Mutating a minibinder against bacterial Endonuclease V

The surface that this 78-residue helical binder covers on bacterial Endonuclease V consists mostly of loops, with smaller parts from helix and strand. It is rich in lysine and arginine, with hydrophobic side chains scattered among them. All structures and outcomes here come from computation, and none has been measured.

Target sequence: MIAALDVHYTDTAAQAAAIVFKEWQSEEPIASRTATEEPVAAYEPGKFYRRELSPLLRVITQIGFDVHTYVIDGYCHLSRDLTPGLGAYLHRSLTQPAVIVGVAKNRYRDSEHAVEVFRANSKRPLFVTAIGIEYNVAAQHIQSMAGQFRIPKMLKAADGLARGLK

Starting binder sequence: MKTIKQQLRERAEYLAKKYPQAEETKNEVLKLLRESKGDTISKVDAHDAIDLLKSFVDHYVQDFAIKKKARAFLDGLE

Predicted starting complex, target first:
Amino acid sequence: MIAALDVHYTDTAAQAAAIVFKEWQSEEPIASRTATEEPVAAYEPGKFYRRELSPLLRVITQIGFDVHTYVIDGYCHLSRDLTPGLGAYLHRSLTQPAVIVGVAKNRYRDSEHAVEVFRANSKRPLFVTAIGIEYNVAAQHIQSMAGQFRIPKMLKAADGLARGLK
Amino acid sequence: MKTIKQQLRERAEYLAKKYPQAEETKNEVLKLLRESKGDTISKVDAHDAIDLLKSFVDHYVQDFAIKKKARAFLDGLE
Repeated sequence: MIAALDVHYTDTAAQAAAIVFKEWQSEEPIASRTATEEPVAAYEPGKFYRRELSPLLRVITQIGFDVHTYVIDGYCHLSRDLTPGLGAYLHRSLTQPAVIVGVAKNRYRDSEHAVEVFRANSKRPLFVTAIGIEYNVAAQHIQSMAGQFRIPKMLKAADGLARGLK
Repeated sequence: MKTIKQQLRERAEYLAKKYPQAEETKNEVLKLLRESKGDTISKVDAHDAIDLLKSFVDHYVQDFAIKKKARAFLDGLE
């Protein structure tokens, strides 16, 4: 299975979502999950990954399927020098090994290591990084995902579910 | 009645006046809007502009009441 993950914050809660689907081109999820936590810290610059990581790990325990690949909103690594991003922290924290694909909506600073993916007729790329799979293979998967907009349908669903949307 | 293009322009300009950090986001939104003639915008470009504004609000707007109101507005444009 593949799972798209996202997290949304309020001042009282962090809500993680997992959208579970069978194939990269899937039009519909086979399952969806949420997990809610009180945030560890509302405002600590440079420690945002700790806020995201805990609710993500919690929602992963709720999936109930063997997941070979997780897709996150962000970078696996922030640079060619392998400065860790959210994806690297998630990968290190998994109890069962899995591929991590990071899909960022914006370029991190001046980074050039991510593969740029243009979907639909959008003029703005997604920025793809990965752990456990080649960047270009991950980018081909993201290119192939269902949806008529820059952001794939399953990733949009994860964002909406994390926010309490259906 | 304001078009989606006009609403996106006004929201981008408002955020850049209130938050200096939004200047780059505003410029990217205005670039998308300029690529369409008149008051029209493609669905793809409108979604990209909305995503840019949502990304700024989520990342830089720390007042939760302001964030919630801005998000509700942007969600309503989709």

Each mutant is made from, and compared with, the best design so far, called the parent.

Q: Binder Asp75, in helix 4, has no stable contact with the target. What does p.Asp75Gln do?

A: Predicted binding is greatly improved, and this mutant becomes the parent. Gln75 rests against target Leu165, while binder Arg71 now meets target His8 and hydrogen-bonds to the Tyr9 backbone. These gains seem to outweigh a lost salt bridge from binder Glu35 to target Lys123 and the approach of binder Lys54 to the like-charged target Arg163.

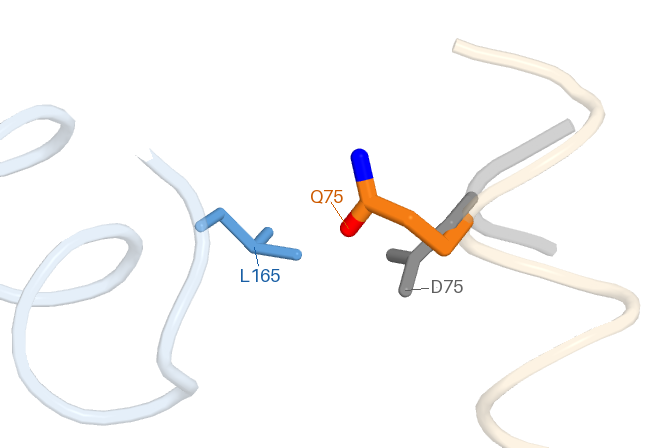
The p.Asp75Gln site beside target Leu165, with the old side chain gray, the new one orange and the target blue. Here and below, any dashes link polar atoms that lie close in one sampled model; the discussion ignores those that don't recur across predictions.

Q: Binder Arg11, in helix 1, makes no lasting target contact. How does p.Arg11Met fare?

A: Predicted binding is essentially unchanged, and the parent stays. Methionine does not engage the target either, probably because the position lies outside the interface.

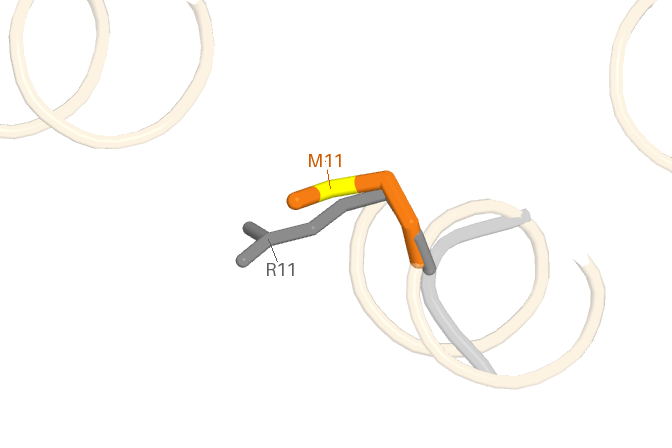
The p.Arg11Met site, with no target residue near enough to draw.

Q: Binder Val44, in helix 3, sits against target Ser122 and Phe149. What follows from p.Val44Ala?

A: The mutant scores far below the parent and cannot be placed reliably on the target. Alanine may be too small to fill the space between these target loops.

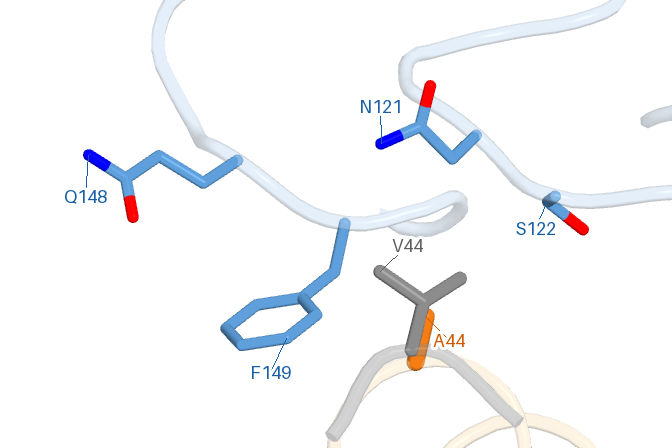
The p.Val44Ala site with target Asn121, Ser122, Gln148 and Phe149.

Q: What about p.Val44Leu, at the same contact with target Ser122 and Phe149?

A: Predicted affinity is much lower, with no dependable binding arrangement. Leucine is hydrophobic too, so its extra length or different branching is the likely problem.

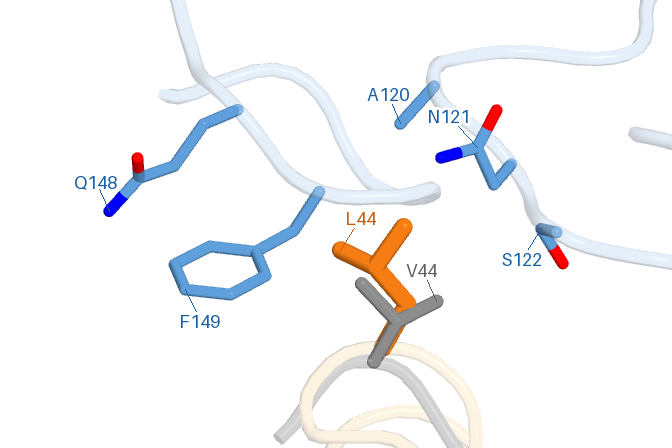
The p.Val44Leu site among target residues including Ser122 and Phe149.

Q: And if p.Val44Gln offers those target residues a polar side chain?

A: Predicted binding is sharply reduced, and the binder's placement is uncertain. Together, these substitutions suggest that the site suits valine's compact, branched, nonpolar shape.

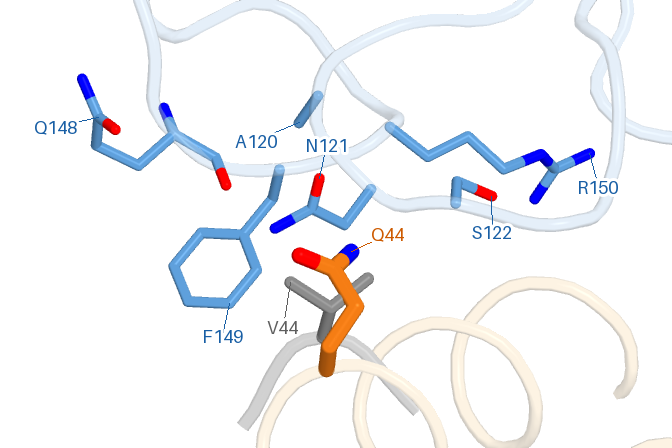
The p.Val44Gln site among target residues including Ser122, Phe149 and Arg150.

Q: Binder Glu28, in helix 2, forms a salt bridge with target Arg124. What is the effect of p.Glu28Tyr?

A: It scores far below the parent and yields no convincing complex. Tyrosine can stack against arginine, but here it apparently cannot stand in for a negative charge.

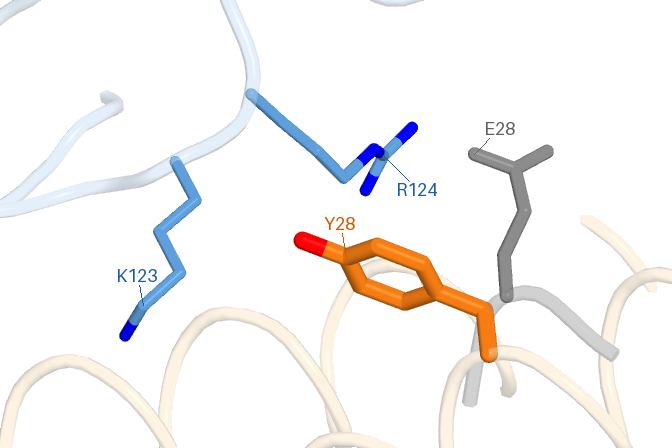
The p.Glu28Tyr site with target Lys123 and Arg124.

Q: In helix 3, binder Asp48 hydrogen-bonds to target Ser122 and lies against Arg150 in a salt bridge, while binder Asp58 pairs with target Arg163. How does p.Asp48Tyr + p.Asp58Glu compare?

A: Predicted affinity is far lower, and no reliable arrangement emerges. Losing Asp48's charge is a plausible cause, but this mutant cannot separate the two mutations.

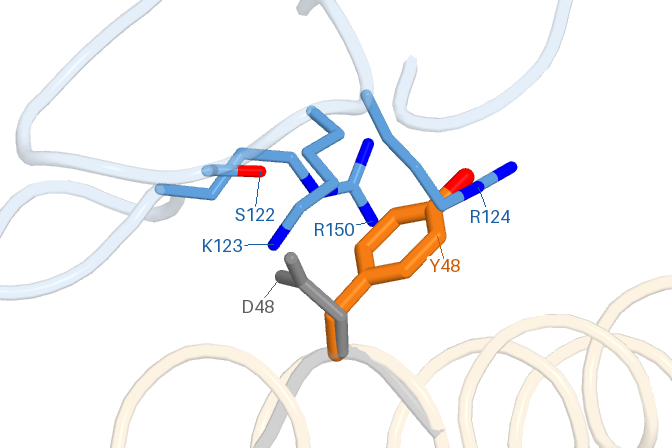
The p.Asp48Tyr mutation overlaid on the parent's pose, with target Ser122, Lys123, Arg124 and Arg150.

Q: Binder Glu35, in helix 2, touches target Lys123. Binder Asp51, in helix 3, forms salt bridges with target Lys105 and Arg150 and contacts Ile151. What comes of p.Glu35Ala + p.Asp51Glu?

A: The mutant scores above the parent, and both mutations are carried forward. Ala35 only grazes Lys123. Glu51 keeps Lys105 and Ile151 and trades Arg150 for target Lys156, though it also nears the acidic target Asp159. Binder His47 gains contact with target Ile151 and binder Asp48 with target Arg124, while binder Val44 leaves target Phe149. Glutamate's longer reach may suit the lysines, but neither mutation can be credited alone.

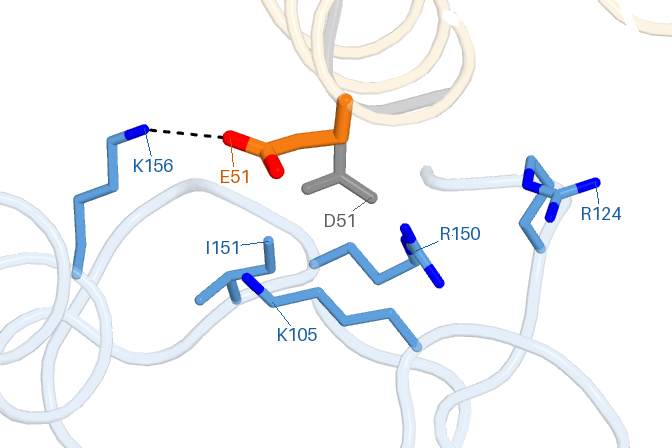
The p.Asp51Glu site with target Lys105, Arg124, Arg150, Ile151 and Lys156.

Q: Binder Leu32, in helix 2, just brushes target Arg124. What happens with p.Leu32Trp?

A: Predicted binding is greatly reduced. Tryptophan does settle against Arg124, but binder Leu52 loses its packing there, as does binder Asp48 against target Arg150. The bulky ring seems to gain its contact at its neighbours' expense.

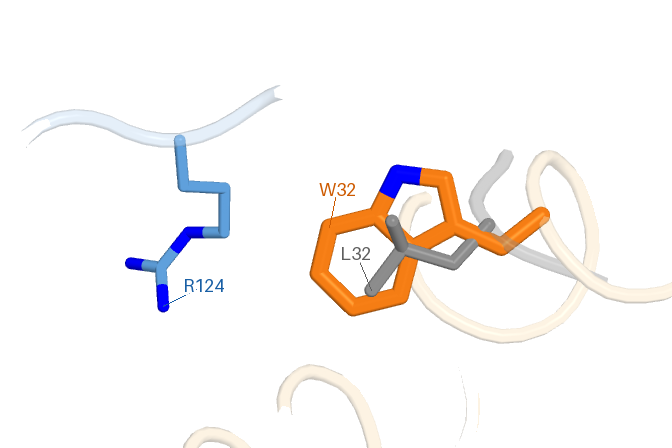
The p.Leu32Trp site with target Arg124.

Q: Binder Asp48 now touches target Arg124 as well as Ser122 and Arg150. What does p.Asp48Tyr do alone?

A: It scores far below the parent, with no trustworthy placement. The mutation is thus damaging by itself in this parent, probably because a large neutral ring replaces a small acid between arginines.

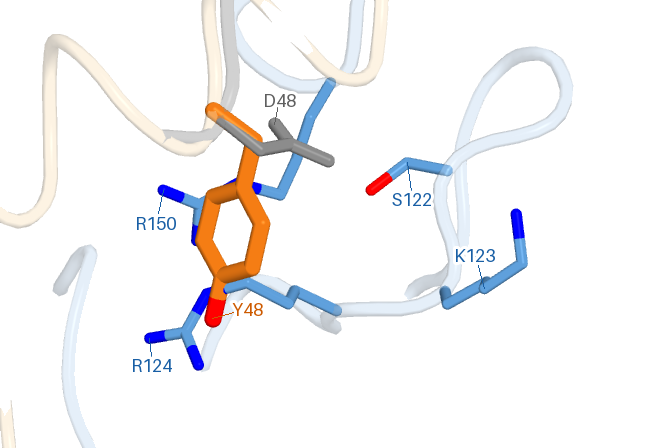
The lone p.Asp48Tyr mutation overlaid on the parent's pose, with target Ser122, Lys123, Arg124 and Arg150.

Q: And p.Asp58Glu alone, at the binder's salt bridge to target Arg163?

A: Predicted affinity is much lower, although the salt bridge survives. Binder Asp48 loses its packing against target Arg150, and binder Glu51 is no longer near target Asp159. These small shifts do not readily explain so large a drop.

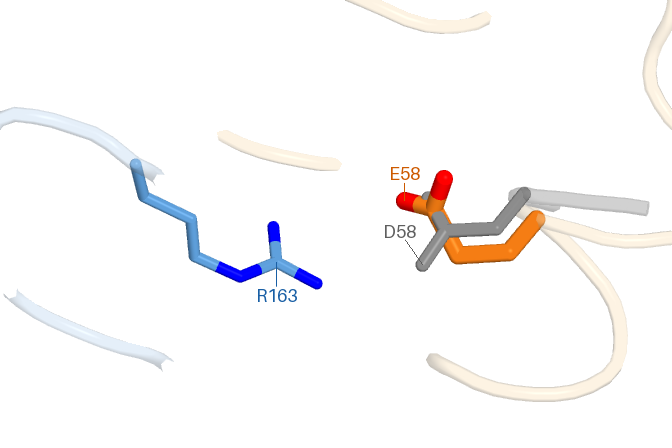
The p.Asp58Glu site with target Arg163.

Q: Binder His47, in helix 3, lies against target Phe149 and Ile151. How does p.His47Gln fare?

A: Predicted binding is improved, and Gln47 joins the parent. It keeps the Phe149 contact and gives up Ile151. A flexible amide may fit more easily than a ring, though the contacts alone do not account for the gain.

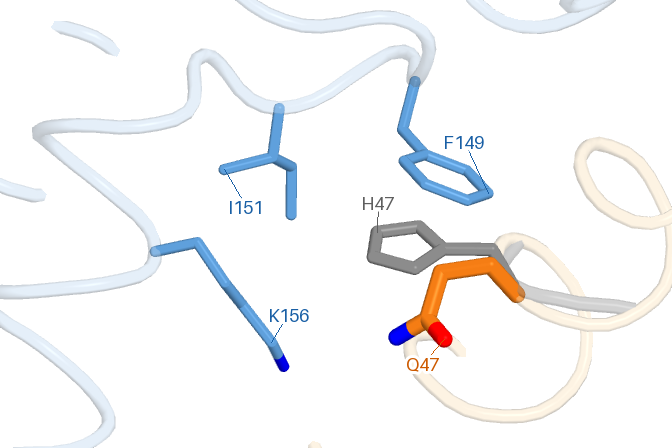
The p.His47Gln site with target Phe149, Ile151 and Lys156.

Q: Binder Asp45, in helix 3, makes a salt bridge with target Lys123. What follows from p.Asp45Glu?

A: The mutant scores far below the parent, and its position on the target is unresolved. Since the charge is the same, side-chain length probably matters here.

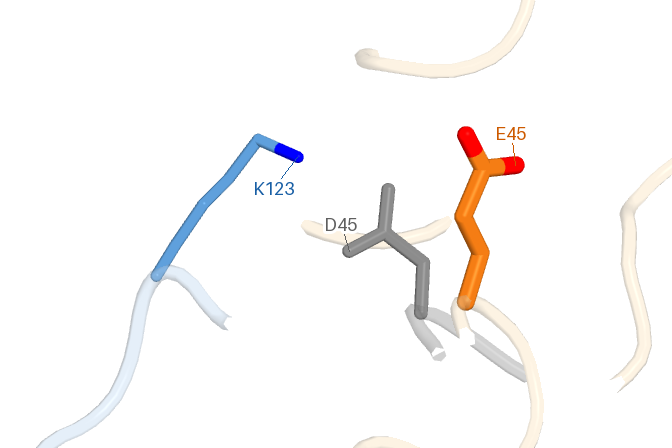
The p.Asp45Glu mutation overlaid on the parent's pose, with target Lys123.

Q: In the present parent, binder Val44 rests only against target Ser122. What does p.Val44Ala do in this setting?

A: Predicted binding is again sharply reduced, with no credible complex. Valine's bulk appears to matter even without the contact to target Phe149.

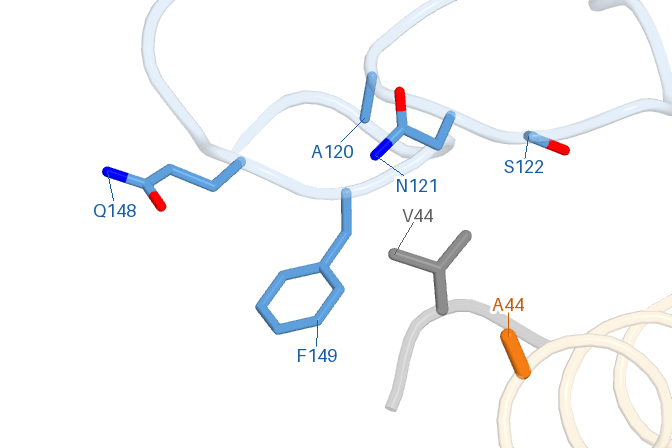
The p.Val44Ala site in this parent, among target residues including Asn121, Ser122 and Phe149.

Q: Binder Ala35 now sits against target Lys123, and binder Leu52, in helix 3, against target Arg124. What is the effect of p.Ala35Phe + p.Leu52Val?

A: Predicted affinity is lower, so the parent stays. Both new side chains keep those contacts, but salt bridges vanish between binder Glu28 and target Arg124 and between binder Glu51 and target Lys105. Those losses may explain the decline, and either mutation could be responsible.

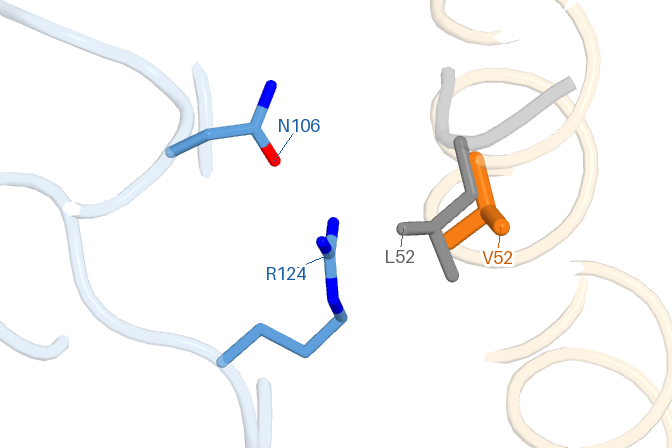
The p.Leu52Val site with target Asn106 and Arg124.

The best design overall carries p.Glu35Ala + p.His47Gln + p.Asp51Glu + p.Asp75Gln, and its predicted binding is greatly improved over the start, with a confidently modelled interface.

Final binder sequence: MKTIKQQLRERAEYLAKKYPQAEETKNEVLKLLRASKGDTISKVDAQDAIELLKSFVDHYVQDFAIKKKARAFLQGLE

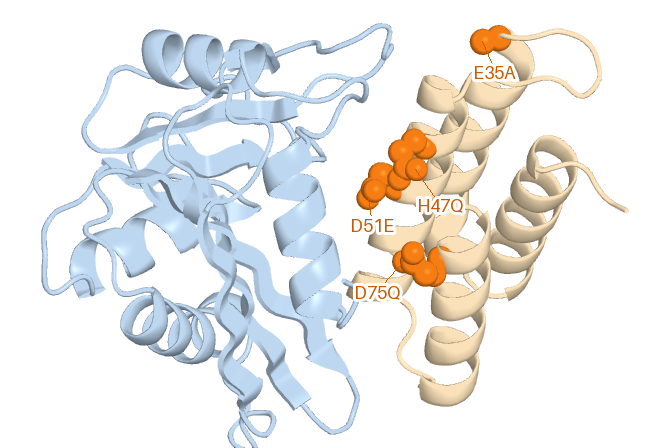
The final complex, with the target pale blue, the binder pale orange and the side chains that differ from the start as orange spheres.

The predictions favor a binder that meets this basic surface with precisely placed acids, chiefly along helix 3. Binder Asp45 pairs with target Lys123, Asp48 with Arg150, Glu51 with Lys105 and Lys156, Asp58 with Arg163, and Glu28, from helix 2, with Arg124. Length appears to count alongside charge: aspartate is preferred at binder positions 45 and 58, whereas glutamate at 51 is favored in combination with alanine at 35.

Among the binder's uncharged contacts, the predictions favor valine at 44 against target Ser122, glutamine at 47 against Phe149, and glutamine at 75 against Leu165. They argue against resizing Val44, replacing Glu28 or Asp48 with tyrosine, crowding target Arg124 with tryptophan at binder position 32, and combining phenylalanine at 35 with valine at 52.